Fitting a nanobody to a hydrophobic surface of an FCP1 homology domain

The site poses a problem of burial: its helices, strands and loops present aromatic and aliphatic side chains among polar groups, and a binder must cover the former without leaving the latter short of hydrogen-bond partners. The target is an FCP1 homology domain-containing protein from Hymenobacter. Every structure here is a prediction, and each judgement of binding is computed from it rather than measured.

Target sequence: MIKLYLDIDGVLLTAKHTQAAVGVDAFVDFVTSQFDCYWLTTHCKGDSATALRYVAQFLEPTTVEKLRKAVQPTNWDTLKTEAIDMRSAFYWLDDRPLPVEVAQLRARGVQSRLLL

Starting nanobody: QVQLQESGGGLVMTGGSLRLSCAVSGRTSSLFLVAWFRQAPGKEREFVSGMFWAVGSTYSADSVKDRFTISRDKTKNTVYLQMNSLKPEDTAVYYCAATSKLIPLGGTGPEQYDYWGQGTQVTVSS

In silico complex, binder last:
Amino acid sequence: MIKLYLDIDGVLLTAKHTQAAVGVDAFVDFVTSQFDCYWLTTHCKGDSATALRYVAQFLEPTTVEKLRKAVQPTNWDTLKTEAIDMRSAFYWLDDRPLPVEVAQLRARGVQSRLLL
Amino acid sequence: QVQLQESGGGLVMTGGSLRLSCAVSGRTSSLFLVAWFRQAPGKEREFVSGMFWAVGSTYSADSVKDRFTISRDKTKNTVYLQMNSLKPEDTAVYYCAATSKLIPLGGTGPEQYDYWGQGTQVTVSS
């Protein structure tokens, strides 16, 4: 199964006026059934609890439960790329990756795996 | 490499129903999302309803979610839009669109879609 690294803001929730993205329930159903999902977000550094508490403020309980069961935590310090298994088949969904993170993907020939 | 062909448009009375069809052909295994958009005269193209191709999960714009249903027939690679309780405000050209890109935020922007049909006219009269 392809790995999918998920941010929250700008991906599951709207960035400026925070609310559930249109179609997020269908999107979560799709990605949790089709990918090996990982949190890659400032709301998750080693543990999913903060990310789940955050999305629970905006998403339906059944969708939060799908995320709880299917999305694994990551641990990273400075750059999200620290947590990505660059040798795997993966995608990364993020609306605002740092320029240095993009450069690291490019240097490894995997920039096309980043989906904005 | 994907072609879309809409059909089923026409004239219908207020309160009536209509089912649009979108025949999807070509390299359909690469699709992530198929959607209906509409464009009324003098307005921008707006999202109506969408479906994640592999799993069949659907979502719709708030303005139509109680009246319109997107569905599909996997055996014919055909996507449908069932429109019930039609109003004059639903008068528009309806477009089928598809993309093979994984899109965050549900894919409600027309710029996010790679493939488009030619459109089918729906006219709702009083």

Numbering is sequential along each chain, without an antibody scheme. Initially, the binder's CDR2 lies against the target helix bearing Ala26, Phe27, Asp29 and Phe30, while CDR3 reaches neighboring strands and loops. Each round modifies the parent, the best design so far.

Round 1. Swapping binder Phe52 to Tyr and Thr58 to Tyr, both in CDR2, improves predicted binding, and both are kept. Tyr52 covers target Ala26, Phe27 and Phe30 as Phe did, and position 58 still only grazes Ala26. Binder Tyr59 gains target Val22, while CDR3 loses some packing. These shifts do not clearly explain the gain.

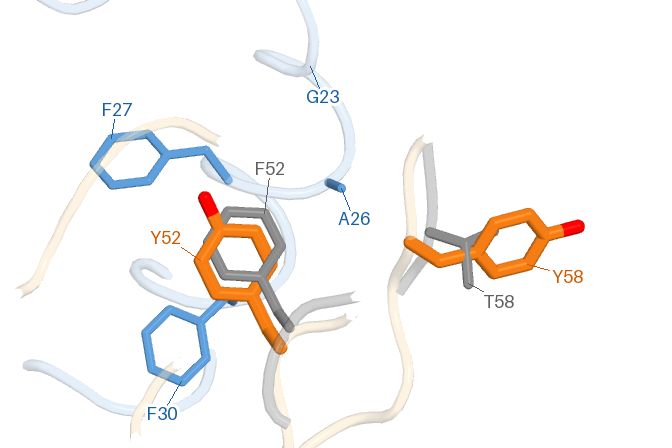
Phe52 to Tyr and Thr58 to Tyr near target Ala26, Phe27 and Phe30, with old side chains gray, new ones orange and target residues blue. Dashes in these pictures mark polar contacts in a single prediction; the description keeps to bonds found in a majority of the models.

Round 2. With binder Ser57 to Gln in CDR2, the design scores far below the parent. Serine rests on target Ala26 and Asp29 and hydrogen-bonds to the latter; the variant has no reliable pose. Glutamine can also donate hydrogen bonds but may be too long here.

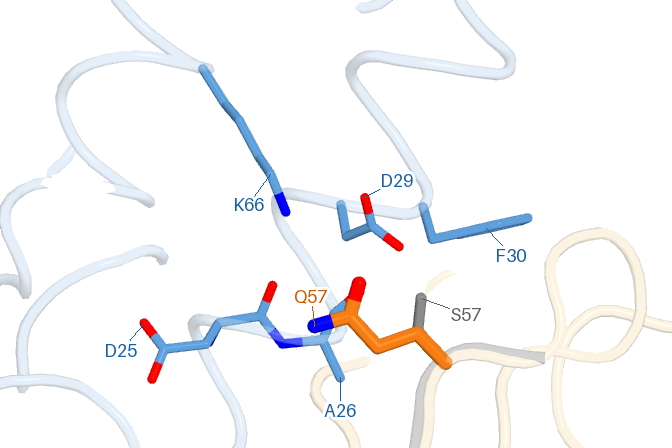
Ser57 to Gln, overlaid on the parent's pose, near target Ala26 and Asp29.

Round 3. Binder Ser57 to Pro, together with Leu105 to Phe in CDR3, is strongly disfavored by the calculation. No dependable complex emerges. Proline cannot donate a hydrogen bond to target Asp29, and phenylalanine adds bulk where leucine only brushed Val22, Gly23 and Ala26. Either could be responsible.

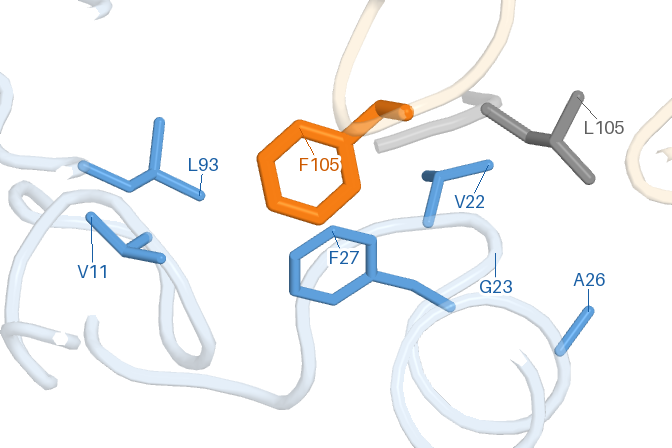
Leu105 to Phe near target Val22, Gly23 and Ala26.

Round 4. Combining binder Ser57 to Gln with Gly106 to Tyr in CDR3 greatly reduces predicted binding. The pose becomes uncertain. The Gly106 backbone had bonded to that of target Val22, which a bulky residue might disturb, but Gln57 alone already produces a large loss.

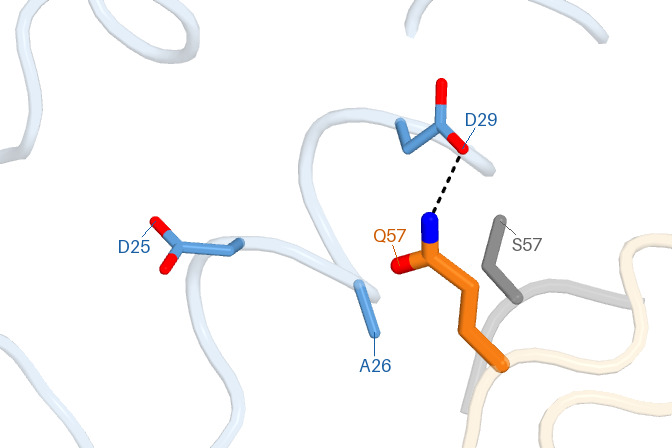
Ser57 to Gln beside target Asp25, Ala26 and Asp29.

Round 5. The modelled interaction gets much weaker on swapping binder Leu102 to Tyr in CDR3. Leucine nestles among target Leu4, Phe27, Phe30, Phe35 and Leu115, whereas the variant cannot be placed reliably. A rigid ring with a polar tip probably fits this oily pocket poorly.

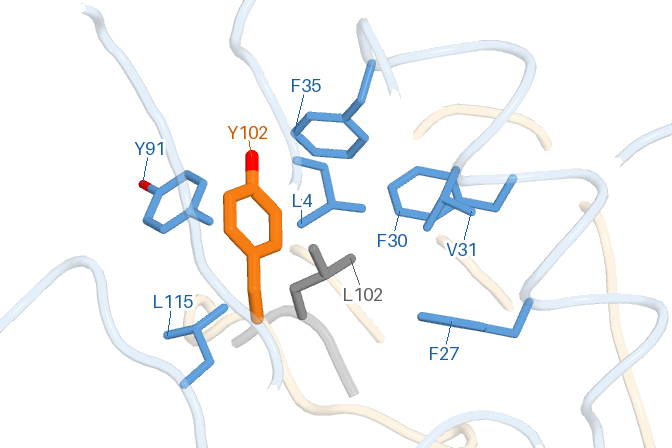
Leu102 to Tyr among target Leu4, Phe27, Phe30, Phe35 and Leu115.

Round 6. Binder Pro104 to Tyr and Leu105 to Asp, in CDR3, score above the parent and are carried forward. Proline only skimmed target Val11 and Phe27; tyrosine packs against these, Leu93 and Leu116, and hydrogen-bonds to the backbone of Leu115 and Leu116. Asp105 merely brushes Val22, and binder Leu102 loses Phe27. Tyrosine's combination of ring and hydroxyl seems the likelier contributor, although the swaps are not separated.

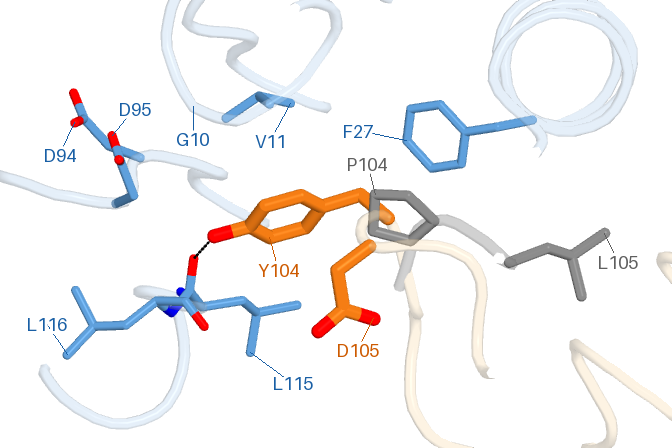
Pro104 to Tyr and Leu105 to Asp near target Val11, Phe27, Leu115 and Leu116.

Round 7. Predicted binding falls sharply with binder Ser57 to Val and Tyr104 to Asp. No convincing pose remains. Valine lacks a hydroxyl for target Asp29, and aspartate offers a charge where a ring covered Val11, Phe27 and Leu93, so both are plausible causes.

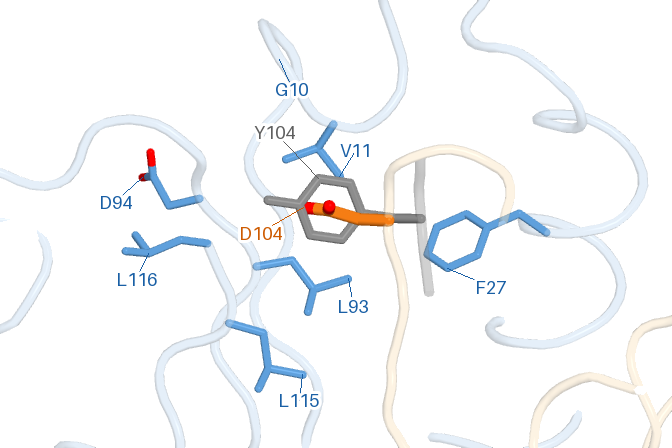
Tyr104 to Asp, overlaid on the parent's pose, near target Val11, Phe27 and Leu93.

Round 8. The calculation heavily disfavors binder Ala54 to Ser in CDR2 paired with Tyr104 to Trp. Serine loosens alanine's contact with target Phe30 and Gln34. Tryptophan gives up Val11, Leu116 and the backbone hydrogen bonds, reaching toward Phe30 and Phe35, while binder Leu102 loses Phe30 and Leu93. The larger ring may be crowding its neighbor.

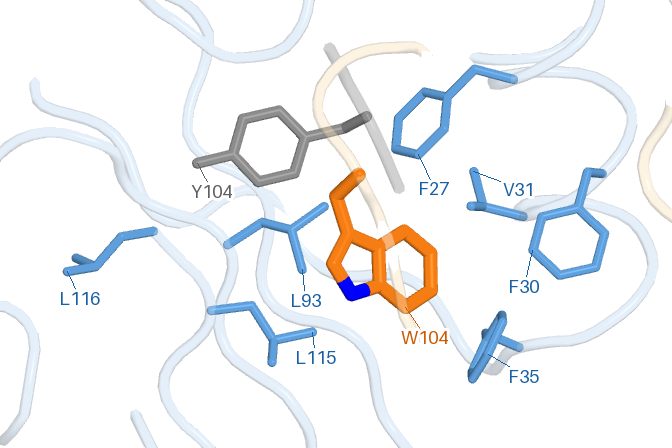
Tyr104 to Trp near target Phe27, Phe30, Phe35 and Leu93.

Round 9. Binder Tyr52 to Phe, with Thr108 to Val in CDR3, scores well below the parent. Position 52 retains target Ala26, Phe27 and Phe30, and position 108 still grazes Val22. Binder Tyr104 loses its bond to the Leu115 backbone, but the contacts hardly explain so large a drop. With round 1, this suggests a preference for Tyr52 without isolating it.

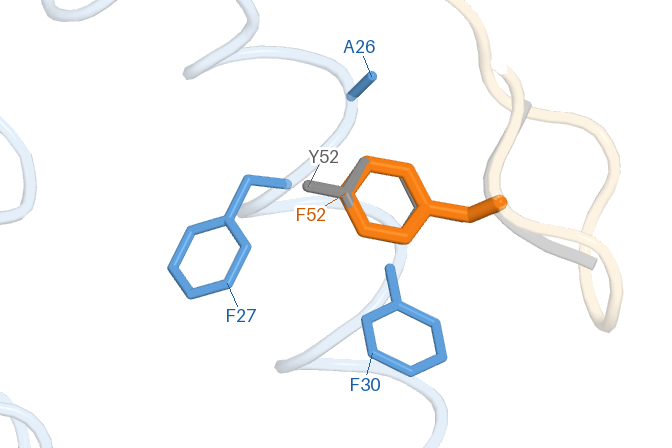
Tyr52 to Phe against target Ala26, Phe27 and Phe30.

Round 10. Swapping binder Tyr52 to Lys and Tyr104 to Phe leaves the modelled interaction far weaker. The binder has no settled pose. Lysine brings charge to target Phe27 and Phe30, while phenylalanine lacks a hydroxyl for the Leu115 and Leu116 backbone; their effects cannot be separated.

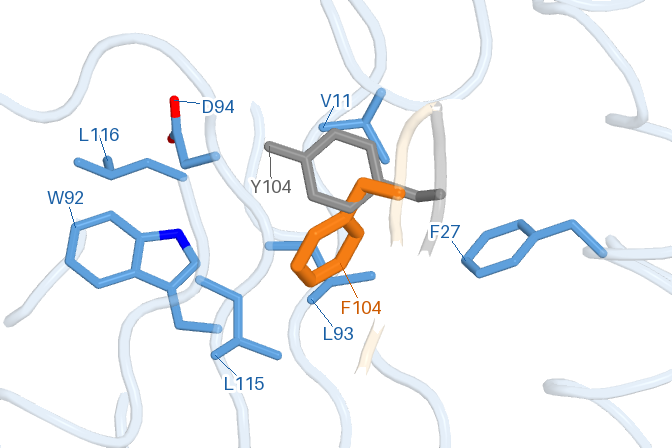
Tyr104 to Phe, overlaid on the parent's pose, near target Leu115 and Leu116.

Round 11. Binder Leu31 to Asn, in CDR1, is favored by the calculation and joins the parent. Leucine had no consistent contact, and asparagine only lightly meets target Phe30, Phe35 and Tyr91. Binder Phe32 loses target Phe30, and Tyr104 its bond to Leu115, so the contacts leave the improvement unexplained.

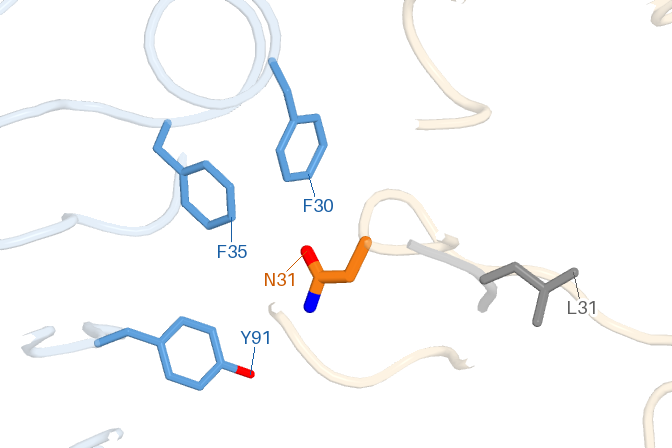
Leu31 to Asn, with the old binder overlaid on the new pose, near target Phe30, Phe35 and Tyr91.

Round 12. Changing binder Ser57 to Lys reduces predicted binding severely. Although lysine could in principle pair with target Asp29, serine's hydrogen-bonded arrangement gives way to an uncertain pose. As with glutamine, a long side chain appears unsuited to this close approach.

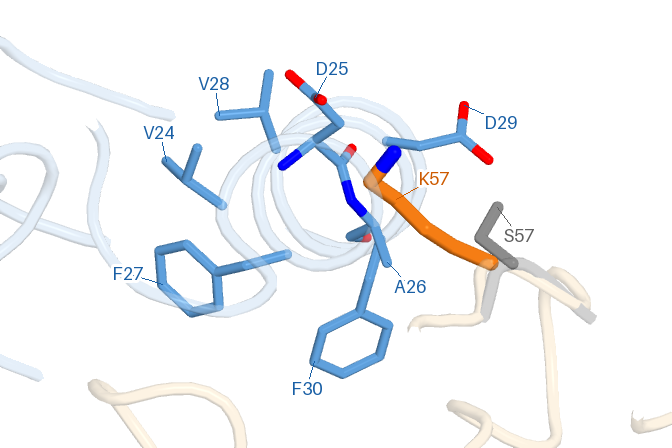
Ser57 to Lys, overlaid on the parent's pose, near target Ala26 and Asp29.

Round 13. The modelled interaction gets stronger with binder Ser30 to Arg in CDR1 and Asp105 to Arg, and both are retained. Where serine skimmed target Phe30 and Gln34, Arg30 lies against Ile2, Gln34 and Phe35. Arg105 trades a faint Val22 contact for packing on Gly10 and Val11 and a hydrogen bond to the Gly10 backbone. Binder Tyr104 also recovers its bond to Leu115. Arginine's reach and polar tip plausibly suit both margins of the site.

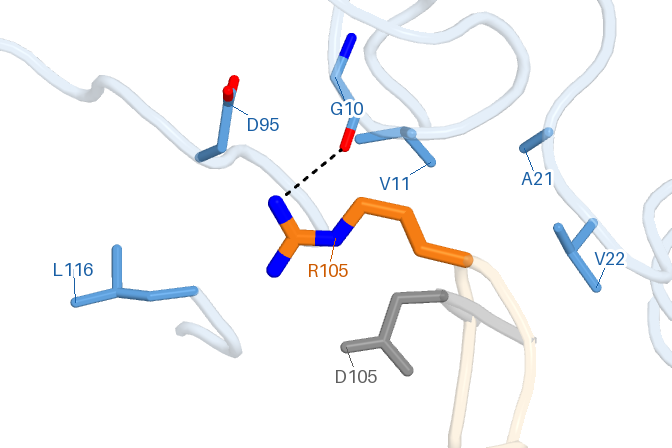
Asp105 to Arg near target Gly10, Val11 and Val22.

Round 14. Binder Leu102 to Glu scores far below the parent. Leucine now sits among target Phe27, Phe35, Tyr91, Leu93 and Leu115, and the variant yields no trustworthy pose. Burying a carboxylate here is probably costly, consistent with a pocket that also disfavors tyrosine.

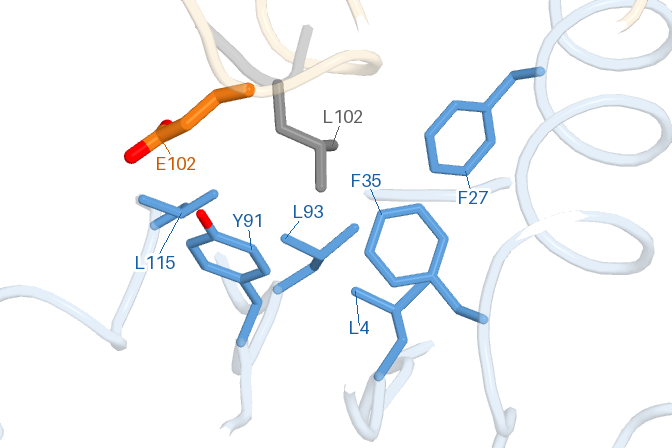
Leu102 to Glu, overlaid on the parent's pose, among target Phe27, Phe35, Leu93 and Leu115.

Round 15. For binder Tyr52 to Asp, predicted binding is much reduced. The ring covering target Ala26, Phe27 and Phe30 is gone, and the pose becomes unreliable. A short, charged side chain presumably cannot shield this nonpolar helix face.

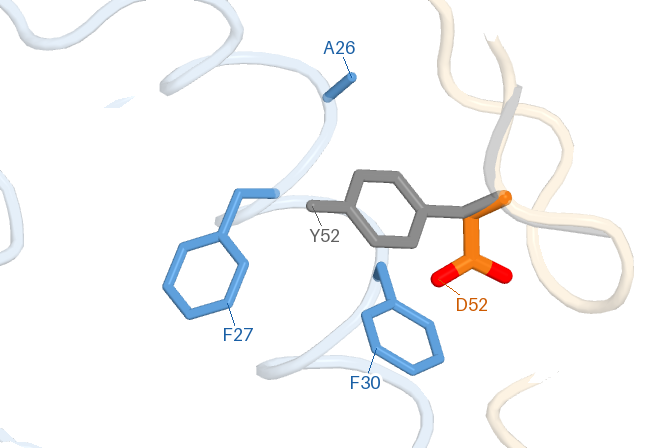
Tyr52 to Asp, overlaid on the parent's pose, beside target Ala26, Phe27 and Phe30.

Round 16. Returning binder Arg30 to Ser and Tyr104 to Pro is strongly disfavored in the calculation. Serine only brushes target Phe30 and Gln34, while proline keeps Val11 and Phe27 but loses Leu93, Leu115 and Leu116. Binder Gly106 also loses its bond to Val22. Added packing by binder Leu102 and Arg105 apparently cannot compensate.

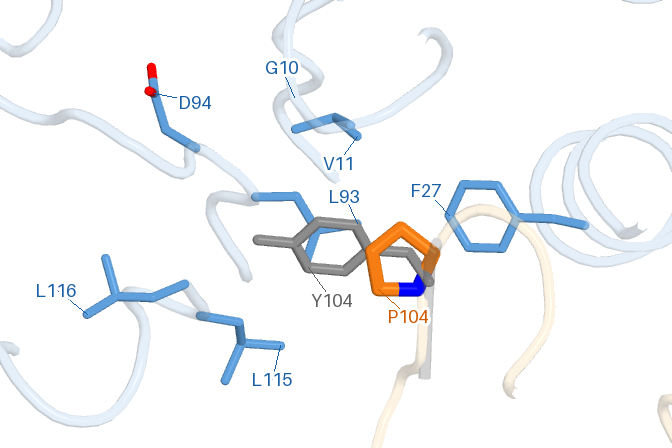
Tyr104 to Pro near target Val11, Phe27, Leu115 and Leu116.

The best design is that of round 13, carrying Arg30, Asn31, Tyr52, Tyr58, Tyr104 and Arg105. It scores far above the starting nanobody, with a confidently predicted interface.

Final sequence: QVQLQESGGGLVMTGGSLRLSCAVSGRTSRNFLVAWFRQAPGKEREFVSGMYWAVGSYYSADSVKDRFTISRDKTKNTVYLQMNSLKPEDTAVYYCAATSKLIYRGGTGPEQYDYWGQGTQVTVSS

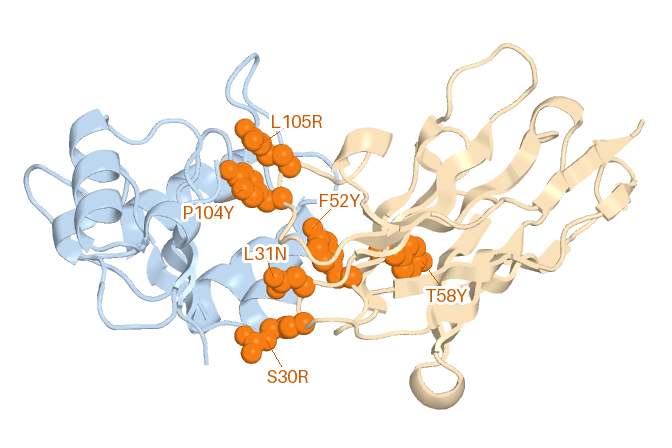
The final complex, with the target pale blue, the binder pale orange and side chains that differ from the start as orange spheres.

The predictions favor a hydrophobic center with precisely placed hydrogen bonds around it. On the binder, this means an aromatic at 52, probably tyrosine, over target Phe27 and Phe30; a small serine at 57 for Asp29; leucine at 102 in the nonpolar pocket; and tyrosine at 104, reaching the backbone of Leu115 and Leu116. Binder Ala54, Val55, Tyr59 and Gly106 supply supporting contacts. Asn31 is favored for unclear reasons, and arginines at 30 and 105 are favored as a pair. The clearest things to avoid are long side chains at 57, aspartate at 52, and tyrosine or glutamate at 102. Replacing Tyr104 is also disfavored each time, though always alongside another swap.